# Designing a nanobody against UPF0102 protein AAur_2443

A lone tryptophan marks this site on UPF0102 protein AAur_2443, where helices, strands and loops present a mix of nonpolar and charged side chains. Every structure and binding outcome here comes from prediction, and none has been measured.

Target: MVVMRAKDLLGRSGEALAADFLENQGMRIVDRNWRCPDGEIDIVAIDGDTLVVAEVKTRKSLDYGHPFEAVDAAKLARLHRLSSSWCRQHQLNAPRRRIDVVSVIDNGVVEPQLEHLRGVC

Starting nanobody: QVQLVETGGGLVQAGGSLRLSCAASGSTSRIIEMGWFRQAPGKEREFVATINWSTGRTYYADSVKGRFTISRDNGKNMVYLQMHSLKPEDTAIYYCAARGLTLGGDLTSYDYWGQGTQVTVSS

Numbering runs sequentially along each chain and follows no antibody scheme. Each step makes replacements in the baseline, the best binder so far.

## The target's strands and their surroundings

Problem 1. Binder Ile32 (CDR1) touches target Val30, while in CDR3, Arg99 lies against target Arg28 and Gly104 shares a backbone hydrogen bond with target Gly48. What is the expected affinity change for Ile32Leu, Arg99Tyr and Gly104Glu?

Solution. A large decrease, with no reliable pose. Glutamate may be repelled by target Asp49, but no single replacement can be blamed.

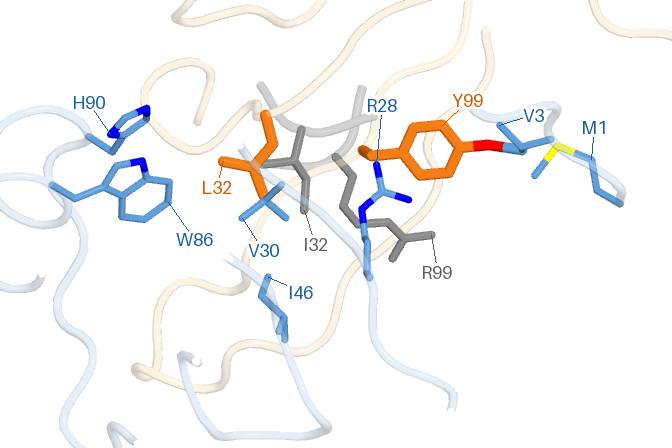
Ile32Leu and Arg99Tyr near target Arg28 and Val30, with old side chains gray, new ones orange and target residues blue. Dashes in these pictures mark polar contacts in a single prediction; only those that persist from model to model count as bonds in the text.

Problem 2. In CDR1, Ser29 has no steady partner and Ile32 touches target Val30. In what direction, if any, would Ser29Phe and Ile32Val move predicted binding?

Solution. Upward, making this the baseline. Phe29 rests on target Gln91 and Val32 keeps the Val30 contact, so added buried surface may explain the gain.

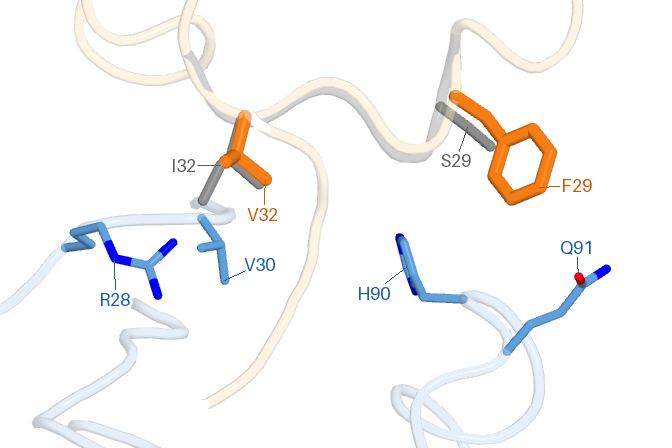
Ile32Val and Ser29Phe with target Val30, His90 and Gln91.

Problem 3. In CDR2, Thr55 touches target Ile29, and Arg57 salt-bridges target Glu23 and hydrogen-bonds Asn24. The backbone of binder Gly104 bonds to target Arg28 and Gly48. Do Thr55Asp, Arg57Thr and Gly104Asn leave binding intact?

Solution. No, predicted binding suffers greatly, and placement becomes uncertain. Removing a positive charge and adding a negative one probably suits Glu23 poorly.

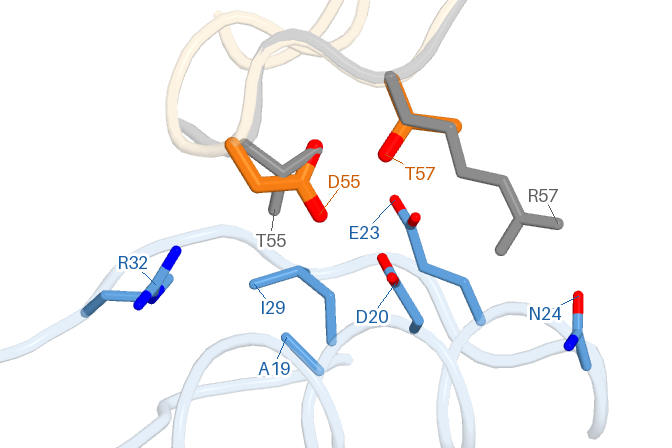
Arg57Thr and Thr55Asp, overlaid on the earlier pose, near target Glu23 and Ile29.

Problem 4. Binder Phe29 touches target Gln91, Ser54 bonds to the target's Val30 backbone and touches Asp31, and Thr102's backbone bonds to target Arg28. Would Phe29Ile, Ser54Gln and Thr102Ala make the nanobody bind any differently from the baseline?

Solution. No, essentially no differently in the prediction, so the baseline stays. Binder Ile29 meets target Gln89 and His90, Gln54 covers target Ile29 through Asp31, and Ala102 keeps the backbone bond. The exchanges seem to balance.

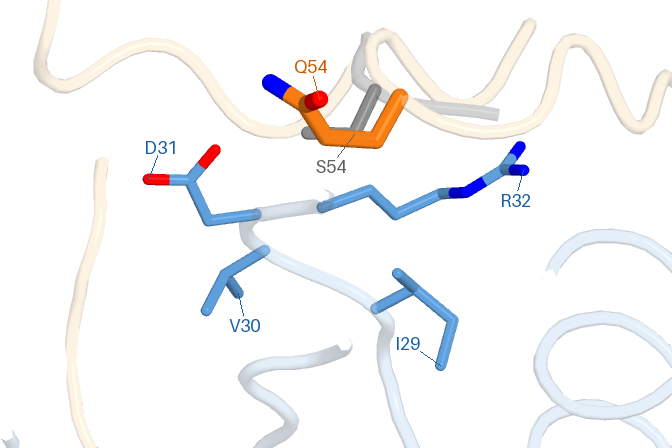
Ser54Gln beside target Ile29, Val30 and Asp31.

Problem 5. Binder Ser54 bonds to target Val30, Arg99 adjoins target Arg28, and Gly104 bonds to target Arg28 and Gly48. What is the expected affinity change for Ser54Asn, Arg99Ala and Gly104Arg?

Solution. A decrease. Asn54 keeps its bond, but Ala99 only grazes Arg28, and Arg104 hardly reaches Gly48. Losing the backbone bonds at 104 may be the cost.

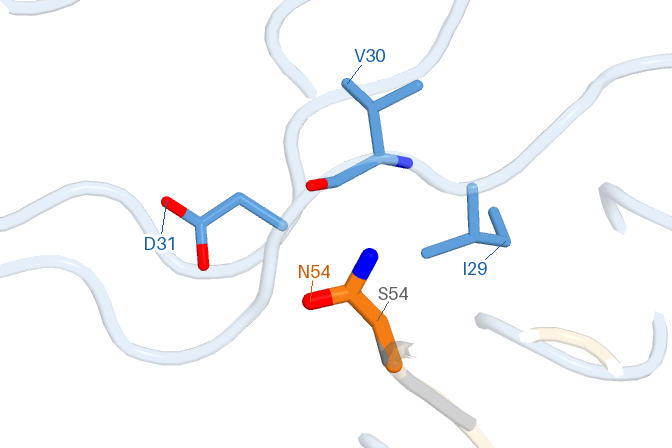
Ser54Asn beside target Ile29, Val30 and Asp31.

## The flanking helices and nearby contacts

Problem 6. Binder Arg30 (CDR1) hydrogen-bonds the backbone of target His90 and Gln91, and Thr55 touches target Ile29. Which way, if any, would Arg30Leu and Thr55Ile move predicted binding?

Solution. Sharply downward, leaving no dependable pose. Leucine's side chain cannot donate hydrogen bonds, so an anchor at this helix end is probably lost.

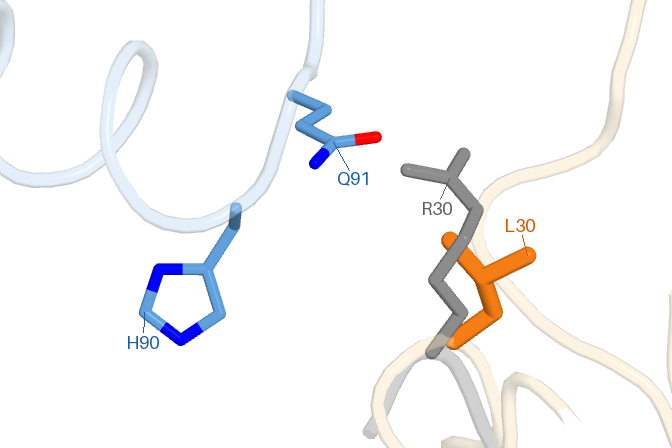
Arg30Leu, overlaid on the earlier pose, near target His90 and Gln91.

Problem 7. Binder Phe29, Thr55 and Arg57 engage target Gln91, Ile29 and Glu23, respectively. Do Phe29Met, Thr55Gly and Arg57Asn leave binding intact?

Solution. No, they severely impair modelled binding, and no clear pose emerges. Asparagine cannot form the salt bridge, and glycine may loosen CDR2.

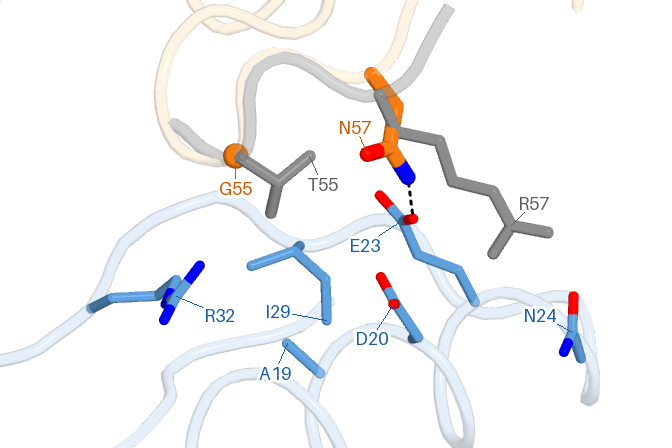
Arg57Asn and Thr55Gly near target Glu23, Asn24 and Ile29.

Problem 8. Binder Arg57 pairs with target Glu23, Leu103 nestles among target Ile46, Asp49, Leu92 and Ala94, and Gly104 bonds to target Arg28 and Gly48. Would a variant with Arg57Asp, Leu103Phe and Gly104Asn bind any differently?

Solution. Yes, far more weakly by prediction, without a trustworthy pose. Aspartate likely repels Glu23, and phenylalanine may fit the leucine's niche poorly.

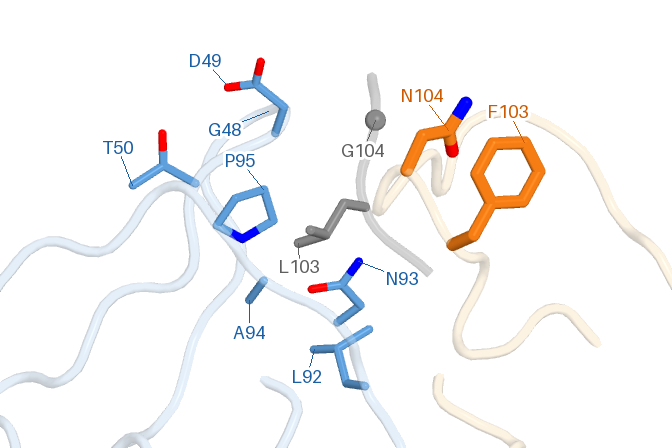
Leu103Phe and Gly104Asn, overlaid on the earlier pose, near target Gly48, Asp49 and Leu92.

Problem 9. Binder Glu33 (CDR1) has no steady partner, while Ser54 bonds to target Val30 and touches Asp31. What is the expected affinity change for Glu33Asp and Ser54Ala?

Solution. An increase, and both join the baseline. Ala54 lies against target Ile29 and Asp31, while Asp33 still lacks a partner. The contacts do not clearly explain the gain.

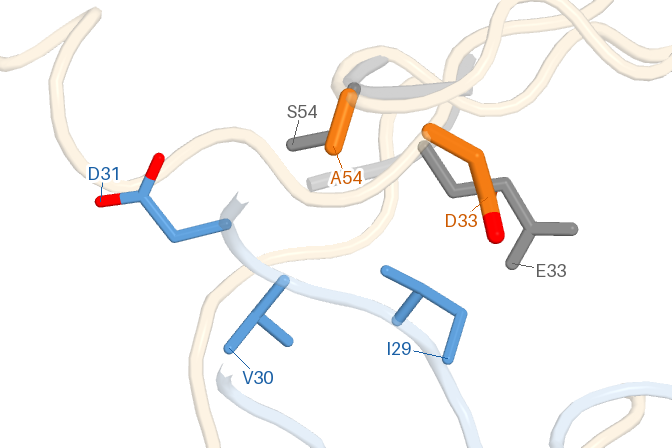
Ser54Ala and Glu33Asp, shown with target Ile29, Val30 and Asp31.

## CDR3 and the target's loops

Problem 10. Binder Arg57 engages target Asp20, Glu23 and Asn24, Gly104 bonds to target Gly48, and Gly105 has no steady contact. In what direction, if any, would Arg57Lys, Gly104Phe and Gly105Leu move predicted binding?

Solution. Far downward. Lys57 keeps only the salt bridge. Phe104 moves to target Asn93, Leu105 meets target Ile46, Leu51, Leu92 and Ala94, and binder Leu101 loses target Trp86 and His90. CDR3 appears to shift out of place in this combination.

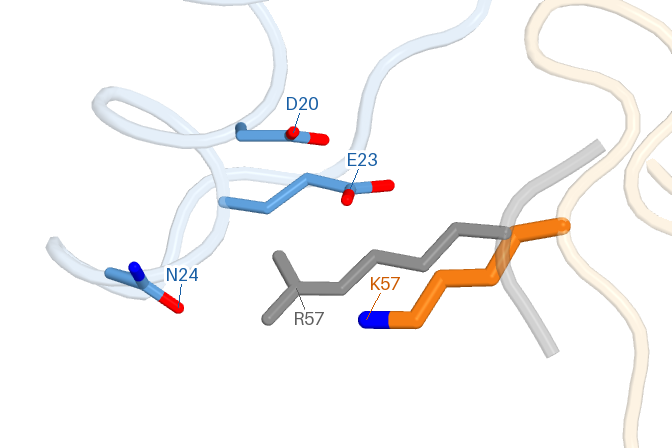
Arg57Lys near target Asp20, Glu23 and Asn24.

Problem 11. Binder Arg30 bonds to target His90 and Gln91, Leu103 sits by target Ile46 and Leu92, and Leu107 touches target Arg28. Do Arg30Lys, Leu103Arg and Leu107Lys leave binding intact?

Solution. No, predicted binding falls steeply, and the pose is unresolved. A charge probably suits Leu103's largely nonpolar niche badly, and lysine may not reproduce Arg30's bonds.

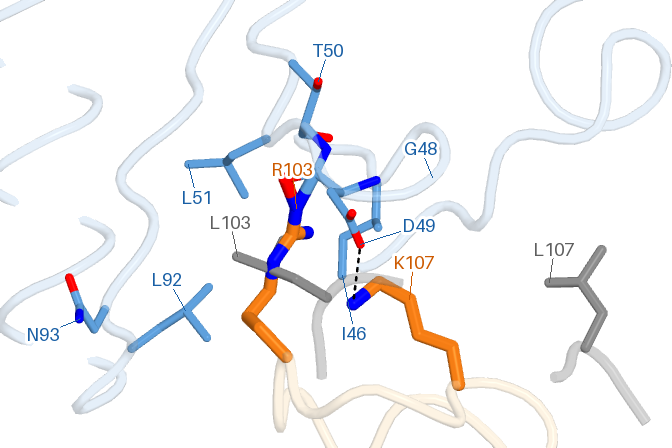
Leu103Arg and Leu107Lys, shown with target Ile46, Asp49 and Leu92.

Problem 12. Binder Gly104 bonds to target Gly48, Gly105 lacks a partner, and Leu107 touches target Arg28. Would Gly104Phe, Gly105Leu and Leu107Arg make the nanobody bind any differently?

Solution. Yes, more strongly in the prediction, giving a new baseline. Phe104 keeps the backbone bond and covers target Gly48 and Asp49, Leu105 meets target Arg28 and Ile46, and binder Asp33 gains a salt bridge to Arg28. Unlike in step 10, the same glycine replacements apparently add packing without displacing the loop.

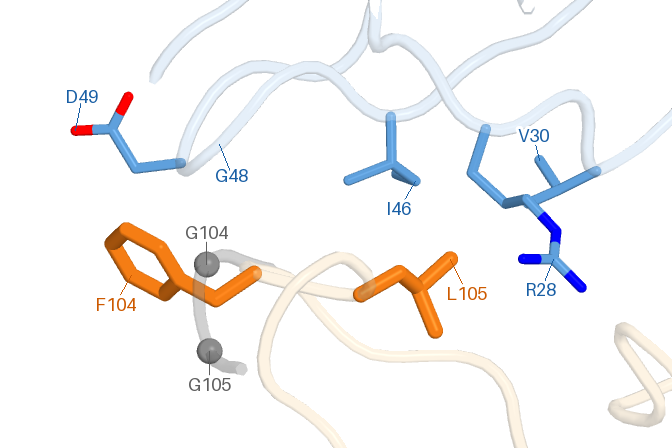
Gly104Phe and Gly105Leu near target Arg28, Ile46, Gly48 and Asp49.

Problem 13. Binder Ala54 touches target Val30 and Asp31, and Leu103 touches target Ile46, Asp49 and Ala94. What is the expected affinity change for Ala54Pro and Leu103Val?

Solution. A large decrease. Pro54 keeps its neighbors, but Val103 reaches only Asp49, and binder Leu105 loses Ile46. Valine may be too short, though proline could also strain CDR2.

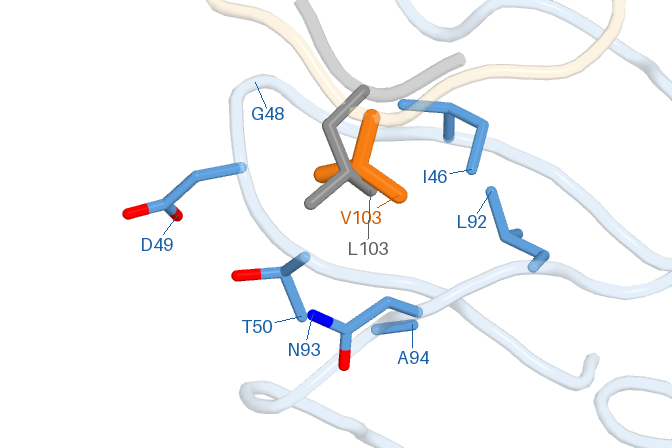
Leu103Val near target Ile46, Asp49 and Ala94.

## The charged patch and its neighbors

Problem 14. Binder Arg30 bonds to target His90 and Gln91, Asn52 bonds to target Glu23 and the Ile29 backbone, and Arg99 sits near target Arg28. Which way, if any, would Arg30Thr, Asn52Asp and Arg99Glu move predicted binding?

Solution. Downward. Both new acids salt-bridge Arg28, but Asp52 lies near the like-charged Glu23, and Thr30 merely brushes His90. Repulsion and lost hydrogen bonds seem to outweigh the new bridges.

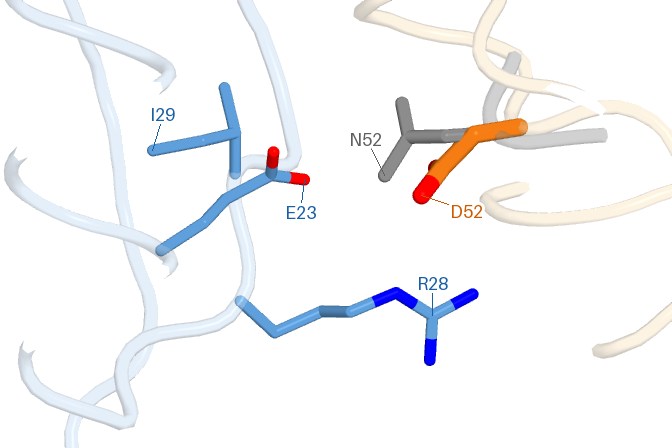
Asn52Asp among target Glu23, Arg28 and Ile29.

Problem 15. Binder Arg30 bonds to target His90 and Gln91, Thr102 skims target Ile46 and Leu92, and Leu103 touches target Ile46, Asp49 and Ala94. Do Arg30Leu, Thr102Pro and Leu103Glu leave binding intact?

Solution. No, computed binding is much weaker, with no settled pose. Likely causes include losing the arginine's bonds and placing an acid beside Asp49.

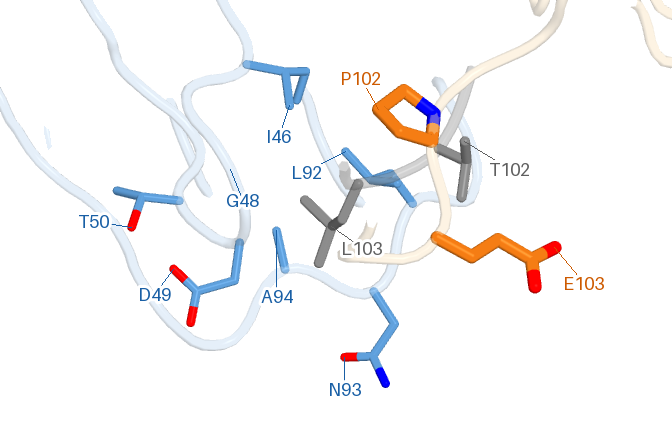
Leu103Glu and Thr102Pro, overlaid on the earlier pose, near target Ile46, Asp49 and Leu92.

Problem 16. Binder Trp53 (CDR2) has no steady partner, Arg57 engages target Glu23 and Asn24, and Arg99 sits near target Arg28. Would a variant with Trp53Leu, Arg57Lys and Arg99Ile bind any differently?

Solution. Yes, it is predicted to bind more strongly and becomes the baseline. Leu53 makes no steady contact, Lys57 keeps the salt bridge, and Ile99 just grazes Arg28. Relieving repulsion at 99 may help, although binder Arg107 now approaches Arg28.

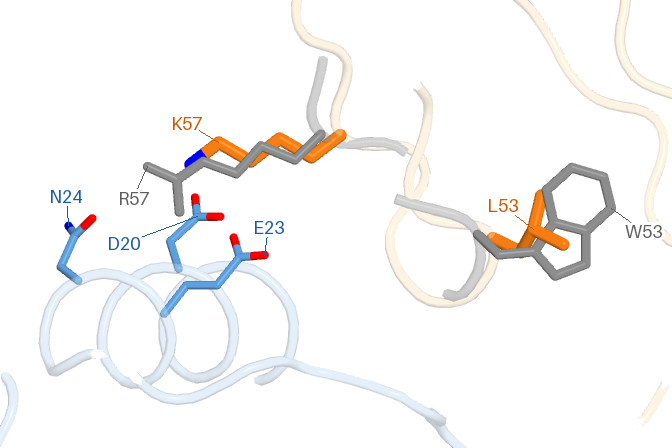
Arg57Lys and Trp53Leu, shown with target Asp20, Glu23 and Asn24.

## The whole interface

The best design combines steps 2, 9, 12 and 16. It has a confidently modelled interface and is predicted to bind far better than the start.

Final nanobody: QVQLVETGGGLVQAGGSLRLSCAASGSTFRIVDMGWFRQAPGKEREFVATINLATGKTYYADSVKGRFTISRDNGKNMVYLQMHSLKPEDTAIYYCAAIGLTLFLDRTSYDYWGQGTQVTVSS

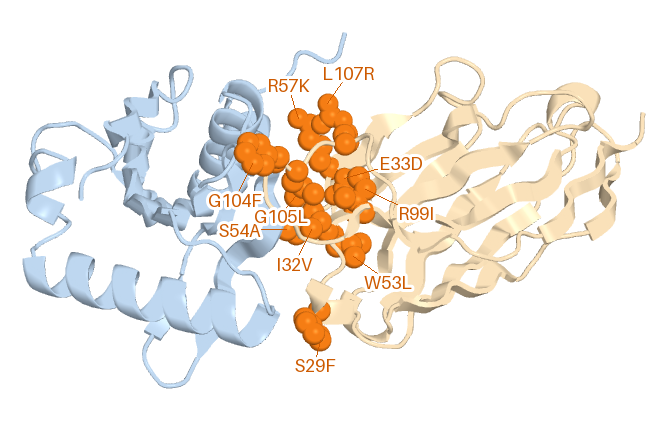
The final complex, with the target pale blue, the binder pale orange and side chains that differ from the start as orange spheres.

The predictions favor a nonpolar CDR3: Leu101 against target Val30 and Trp86, Leu103 against target Ile46 and Ala94, and Phe104 and Leu105 where the backbone bond to target Gly48 survives. In CDR1 they favor Arg30 bonded to the target's His90 and Gln91 backbone, with Phe29 and Val32 packing nearby and Asp33 paired with target Arg28. In CDR2 they favor Asn52, a small Ala54 and Thr55 along target Ile29, and a positive charge at 57 facing target Glu23.

They disfavor variants that replace binder Arg30 or Leu103, remove the positive charge at 57, or put acids near target Glu23 or Asp49. Because every step combines replacements, each single-position preference remains an inference.